# Side-chain requirements for a minibinder against a bacterial DsrE/DsrF/DsrH-like protein

This site on a bacterial DsrE/DsrF/DsrH-like protein mixes aromatic and aliphatic side chains with carboxylates, amides and exposed backbone. A binder must cover the nonpolar surface without leaving buried polar groups short of hydrogen-bond partners.

Target sequence: MKNSILIFTTLFSFICGTQQLQAQDFNTTKNNYLILSKNIQQLKPVLLTAQSLATEDGINYGDFYVIICGKTVKDIPNNTEFKTLLEEAKFLNIKVFVCGISLKKFNITPKQLPDSIVVTENGILYGFQLTKNGFLTLTI

Starting minibinder, 85 residues: SDPNLTPEERAAKVERQLAAILKAIEAGATKSRLKHALVNVVRDGASEEQLYDLAIKGLKVAKSDKSRRIVAGLYEFGLGLVRAQ

Backbone model:
Amino acid sequence: MKNSILIFTTLFSFICGTQQLQAQDFNTTKNNYLILSKNIQQLKPVLLTAQSLATEDGINYGDFYVIICGKTVKDIPNNTEFKTLLEEAKFLNIKVFVCGISLKKFNITPKQLPDSIVVTENGILYGFQLTKNGFLTLTI
Amino acid sequence: SDPNLTPEERAAKVERQLAAILKAIEAGATKSRLKHALVNVVRDGASEEQLYDLAIKGLKVAKSDKSRRIVAGLYEFGLGLVRAQ
Repeated sequence: MKNSILIFTTLFSFICGTQQLQAQDFNTTKNNYLILSKNIQQLKPVLLTAQSLATEDGINYGDFYVIICGKTVKDIPNNTEFKTLLEEAKFLNIKVFVCGISLKKFNITPKQLPDSIVVTENGILYGFQLTKNGFLTLTI
Repeated sequence: SDPNLTPEERAAKVERQLAAILKAIEAGATKSRLKHALVNVVRDGASEEQLYDLAIKGLKVAKSDKSRRIVAGLYEFGLGLVRAQ
């Protein structure tokens, strides 16, 4: 009886979790984090924060995403300091996105960005999509 | 984790992550940075045997007593992560 109830509960929870994951397969039982930022100088303290959260969460640590929007995108091309921070983000498996609307507004082509940056067409929309999928979100 | 990875591709990813951790140990990386990387590689399927191997190799490449103490702590932390899964 107890084993049957546990198996049913486990299967139900798993099925419900997978039904809420749409085109992107996020693990909703873990702590996923999103930083939306309009200032690339924030990346260093963000990386320090992520390290603390990963240690604190242990096996409950999920994904950590950063979305960069706004005027700050003009400061990304040819920025060796920021490129070094992106290499650290890559080492820590932190994904860094840049808003495509912002790139167009400030005449930055994706080719001008370091290779590790992922362009998302609309960073604000993606931010809401991630938040709806349970990402713990801060704007800085 | 990329859900489209084959078992072989996932195993190769874990090996690259372990190698990157080892290189970071040699470079004198902080405890918090190394713990973060260890959380990621355990999530991606690193085994107890791989964590032991990393610890042995880490002790050999570490350039300071501080780094060697960090490596010992990483092994205990990583075992806790694997066994909690």

All structures and outcomes here are computed predictions, and none has been tested experimentally.

In the starting complex, binder helix 2 crosses the site and places H36 among target A50, Q51, A54, Y61, L92 and I94. Helix 1 lies against target F91, and helix 4 against target G58 and I59. Each mutant is compared with the parent sequence, the best design so far, and its mutations are carried forward only if it ranks higher.

## The central helix and the F91 flank

I would call H36I+A37F+N40L+L81F a large loss for predicted binding. In the parent sequence, H36 hydrogen-bonds to target Y61, and both H36 and N40 bond to the target's L92 backbone. Nonpolar replacements cannot make these bonds, which may be why the mutant has no reliable placement.

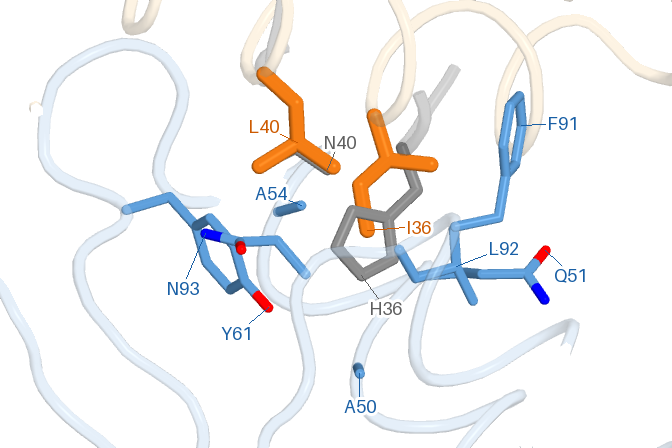
H36I and N40L near target Y61 and L92, with old side chains gray, new ones orange and target residues blue. Dashes in these pictures mark polar contacts in a single prediction; the text counts only contacts that most of the models share.

For this binder, A20W+I21H+R43N+F77L greatly hinders predicted binding. Tryptophan may crowd target F91 where alanine fits, and asparagine gives up the salt bridge to target D63. The modelled complex is too uncertain to distinguish these explanations.

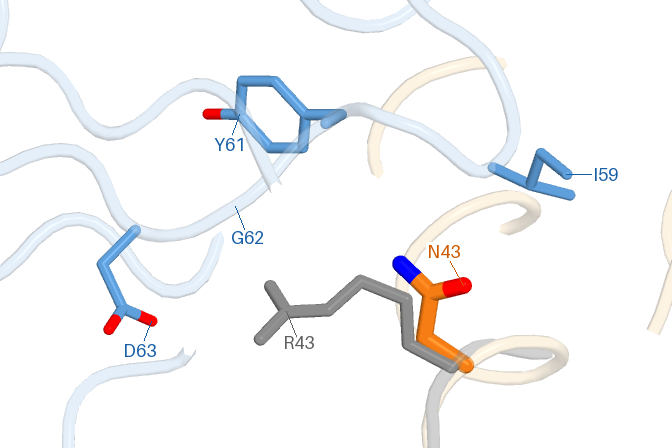
R43N near target G62 and D63, overlaid on the parent pose.

The modelled interaction of A20V+I21P+V39M+Q85G loses much of the parent sequence's strength. Proline probably distorts helix 1, while methionine and glycine replace side chains that rest on target Y61 and I59, respectively.

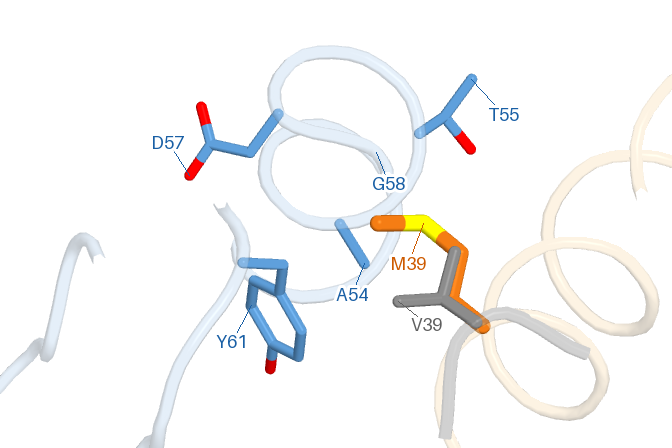
V39M near target A54 and Y61, overlaid on the parent pose.

With A20N+I21L+A37I, predicted binding deteriorates sharply relative to the parent sequence. Both original alanines lie against target F91, so larger residues may leave too little room for its ring.

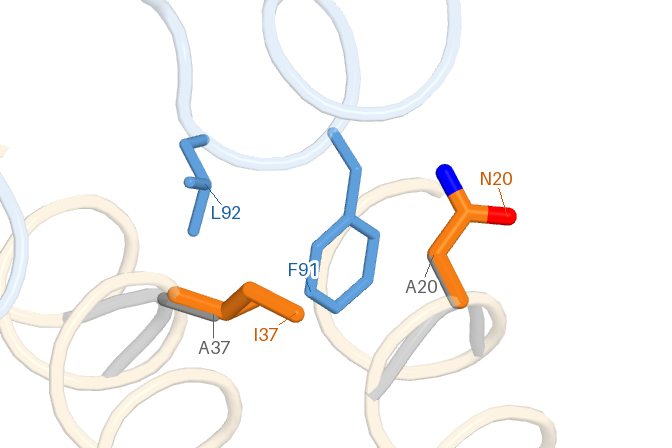
A37I and A20N beside target F91 and L92, overlaid on the parent pose.

The result for V39L+A84N is that predicted binding falls steeply. Binder V39 contacts target Y61, and binder A84 contacts target I59. Both replacements add bulk and one adds polarity, so either could spoil a close fit.

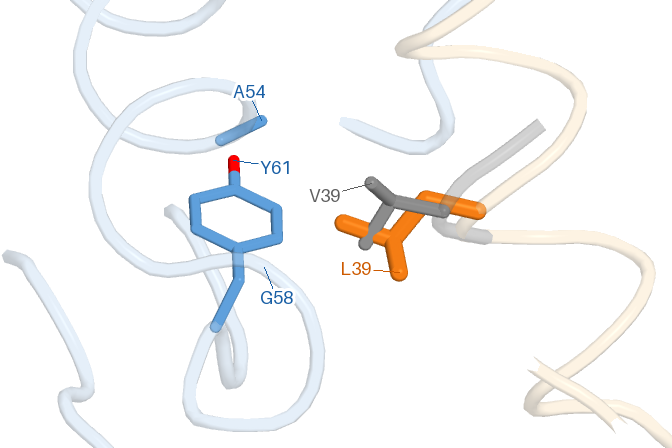
V39L beside target A54, G58 and Y61.

## Polar contacts and the target loop around I59

I would count V39T+N40D+F77I as a major setback for predicted binding. Threonine brings a hydroxyl to a nonpolar contact with target Y61. Aspartate, unlike asparagine, cannot donate a side-chain hydrogen bond, so the link to the target's L92 backbone probably suffers.

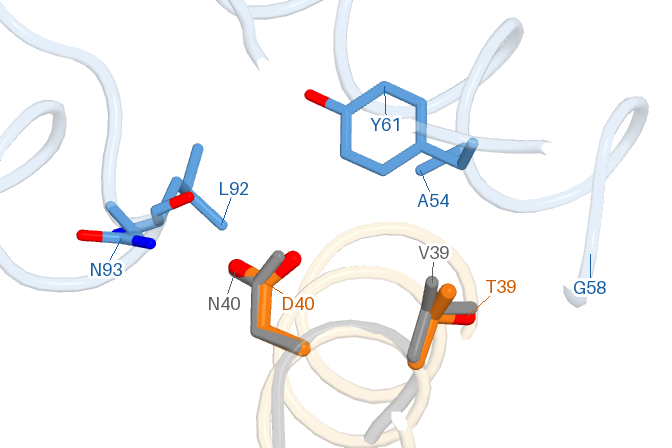
N40D and V39T near target Y61 and L92, overlaid on the parent pose.

In this binder, A20L+R33E+R43E is expected to impair binding severely. The two arginines form salt bridges with target E88 and D63, and glutamates would plausibly turn attraction into repulsion. Leucine may also crowd target F91.

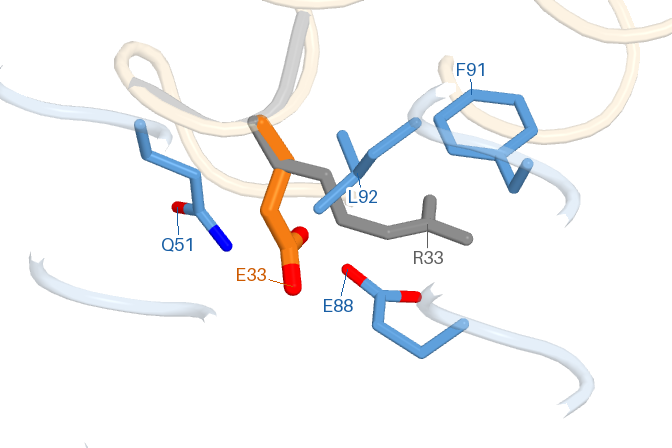
R33E near target E88 and F91, overlaid on the parent pose.

The interaction made by T30S+H36F is predicted to be far weaker than that of the parent sequence. Binder T30 only grazes target Q51, making histidine the likelier loss. Phenylalanine retains a flat ring but lacks its hydrogen-bonding nitrogens.

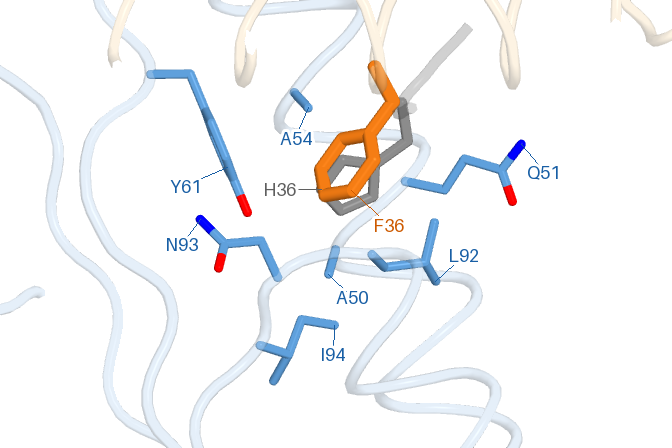
H36F among target A50, Q51, A54, Y61, L92 and I94.

For A37I+A84L+Q85R, computed binding drops far below that of the parent sequence. Binder A37 meets target F91, while binder A84 and Q85 meet target I59. All three grow larger, suggesting crowding, although no dependable structure confirms it.

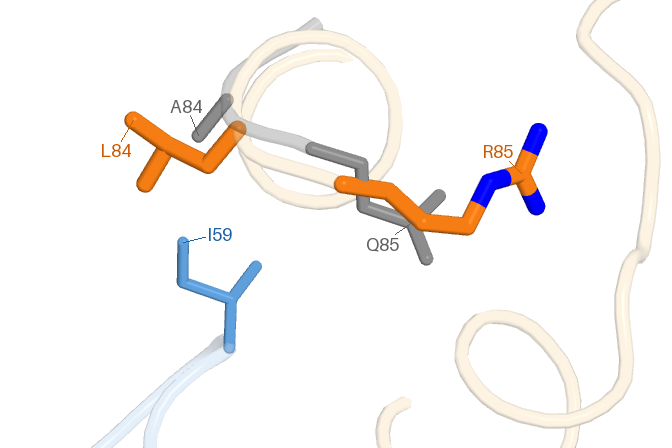
A84L and Q85R beside target I59, overlaid on the parent pose.

The conclusion for H36R+R43P is that predicted binding deteriorates greatly. Arginine is probably too long for the hollow that histidine occupies, and proline both removes the salt bridge to target D63 and may disturb helix 2.

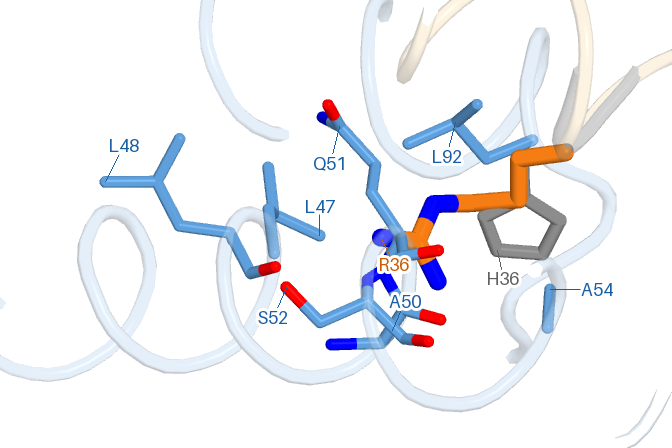
H36R among target A50, Q51, A54 and L92, overlaid on the parent pose.

I would judge S32Y+R43K+F77I a heavy loss for predicted affinity. Binder S32 hydrogen-bonds to target Q51, and tyrosine would hold its hydroxyl much farther out. Lysine keeps the charge but has fewer hydrogen-bond donors than arginine, which could also matter.

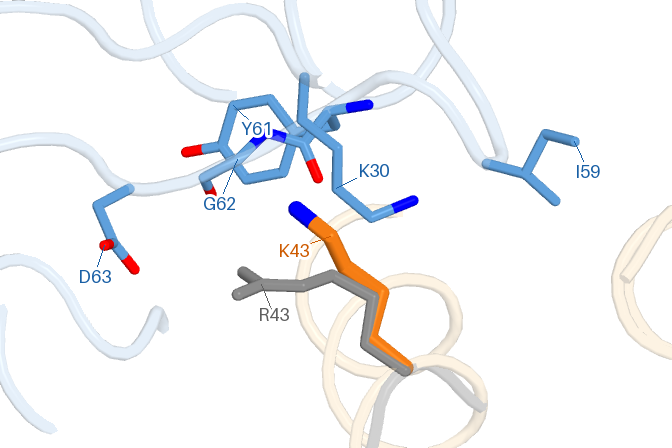
R43K near target K30, G62 and D63, overlaid on the parent pose.

For this binder, N40L+L81W hinders predicted binding, though less severely than the preceding mutants. Leucine cannot reproduce asparagine's bond to the target's L92 backbone, and tryptophan may be too broad for the surface at target G58 and I59.

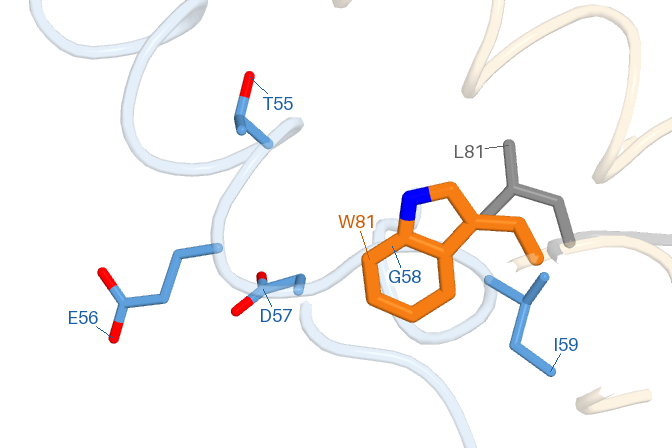
L81W near target T55, G58 and I59.

The modelled interaction of K35V+V39F+A84I loses considerable strength against the parent sequence. Binder K35 only brushes target T55, so the added bulk facing target Y61 and I59 is the more plausible cause.

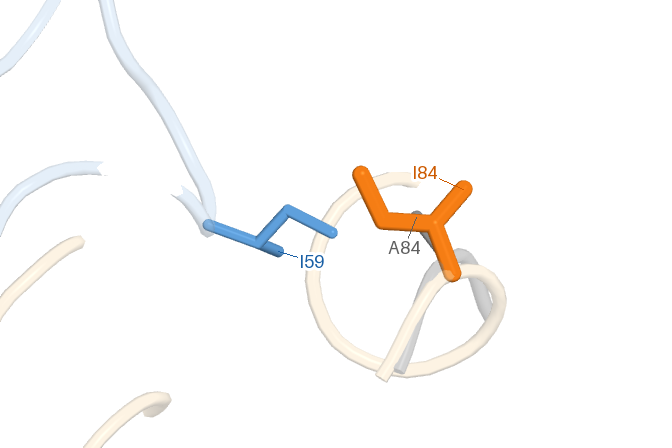
A84I beside target I59, overlaid on the parent pose.

## The surface between target Q51 and E88

With R33F+Y52R, predicted binding improves greatly, and this mutant becomes the parent sequence. Binder F33 gives up arginine's salt bridge to target E88 but lies against target Q51, E88, F91 and L92, and its backbone hydrogen-bonds to Q51. Binder F77 also settles onto target T55. Broader packing may explain the gain, since binder position 52 makes no lasting contact, but the two mutations are not tested separately.

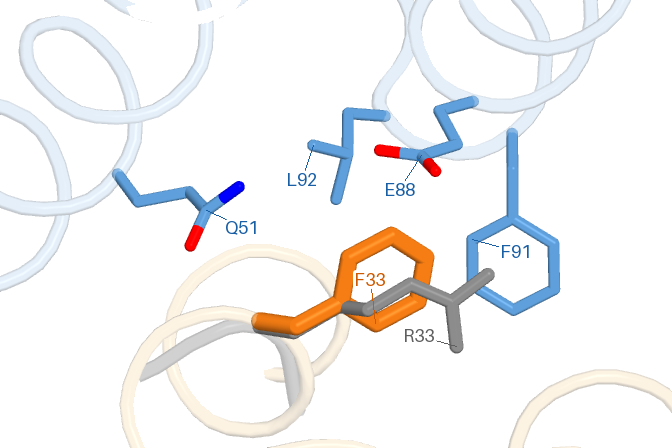
R33F among target Q51, E88, F91 and L92.

The result for F33K+E49A+I56V+R68K is that predicted binding improves, and all four mutations are retained. Binder K33 keeps the backbone bond to target Q51 and touches target F91 and L92, so an aromatic ring appears unnecessary here. The other three positions have no persistent target contact, and the contacts alone do not explain the gain.

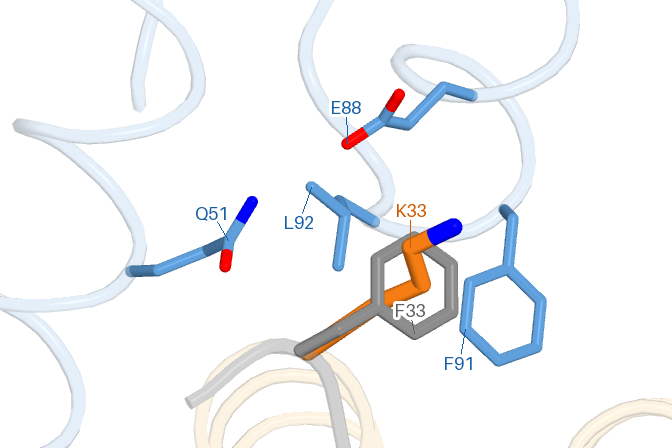
F33K among target Q51, E88, F91 and L92.

## The rim and the central hollow

I would call K13S+A24K+F77W+L81I a large loss for predicted binding. Binder K13 has no stable target partner, but lysine replaces a small alanine against target F91. The helix 4 mutations reshape side chains resting on target T55, G58 and I59, so either flank could be responsible.

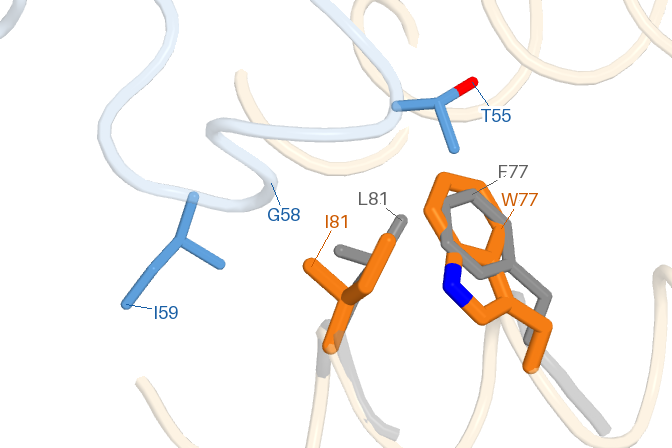
L81I and F77W near target T55, G58 and I59, overlaid on the parent pose.

For this binder, K13L+R43A+R52Y helps predicted binding and gives the new parent sequence. Beforehand, binder R43 touches target K30 and bonds to the backbone of target Y61 and G62. Alanine scarcely reaches K30, and binder Q85 also loses its contact with target I59. Neither binder L13 nor the restored Y52 engages the target steadily. The contacts leave the gain unexplained, but neither arginine appears essential in this background.

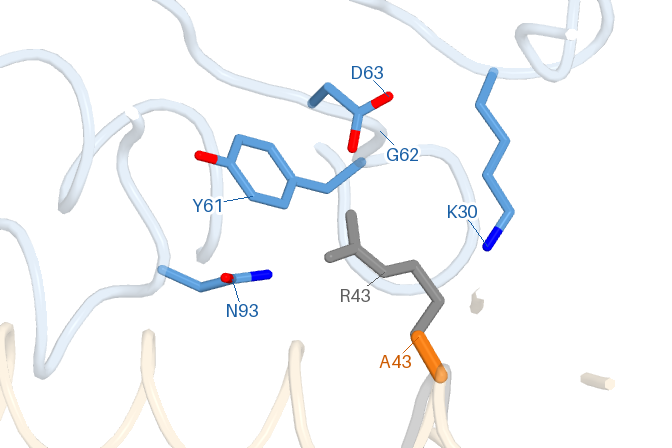
R43A near target K30, Y61, G62 and D63.

The computed interaction of T30S+H36E is much weaker than that of the parent sequence. Glutamate would put a negative charge into a largely nonpolar hollow and forfeit histidine's ring packing. That is the likely cause, although T30S is never tested alone.

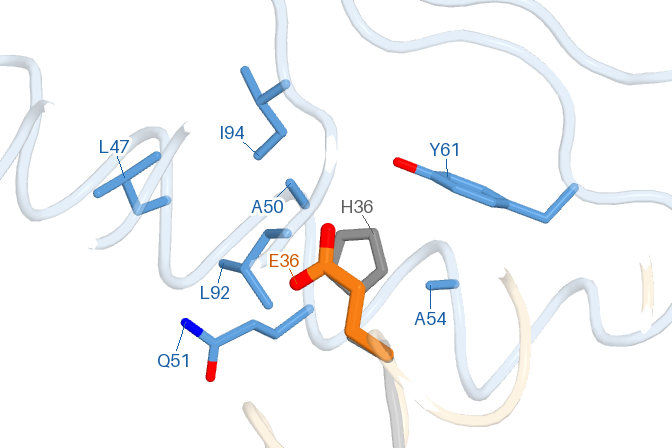
H36E among target A50, Y61, L92 and I94, overlaid on the parent pose.

## The interface as a whole

The best design carries K13L+R33K+R43A+E49A+I56V+R68K. Its interface is confidently modelled, and its predicted binding is far better than that of the starting minibinder.

Final sequence: SDPNLTPEERAALVERQLAAILKAIEAGATKSKLKHALVNVVADGASEAQLYDLAVKGLKVAKSDKSKRIVAGLYEFGLGLVRAQ

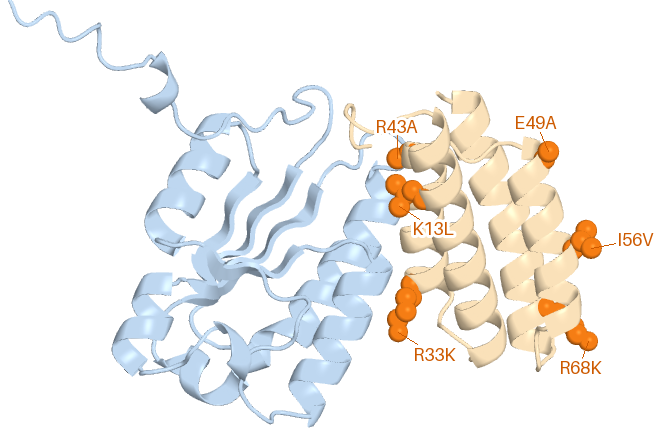
The final complex, with the target pale blue, the binder pale orange and side chains that differ from the start as orange spheres.

The predictions favor histidine at binder position 36, filling the central hollow while hydrogen-bonding to target Y61 and the L92 backbone. Binder S32 and N40 support it with neutral polar groups directed at target Q51 and the same backbone. At binder position 33, the favored designs have lysine or phenylalanine against target F91, with a backbone bond to target Q51. In the final complex, the lysine also forms a salt bridge with target E88.

Around this center, the favored binder keeps alanines at 20, 24 and 37 against target F91, valine at 39 against target Y61, and F77, L81 and A84 along target T55, G58 and I59. Binder position 43 can be as small as alanine.

The predictions argue against replacing the histidine, enlarging the small packing residues, putting prolines into the helices or adding acidic groups to the binding face of helix 2. These cautions remain inferences, because every mutant combines several mutations and none of the rejected ones yields a trustworthy bound structure.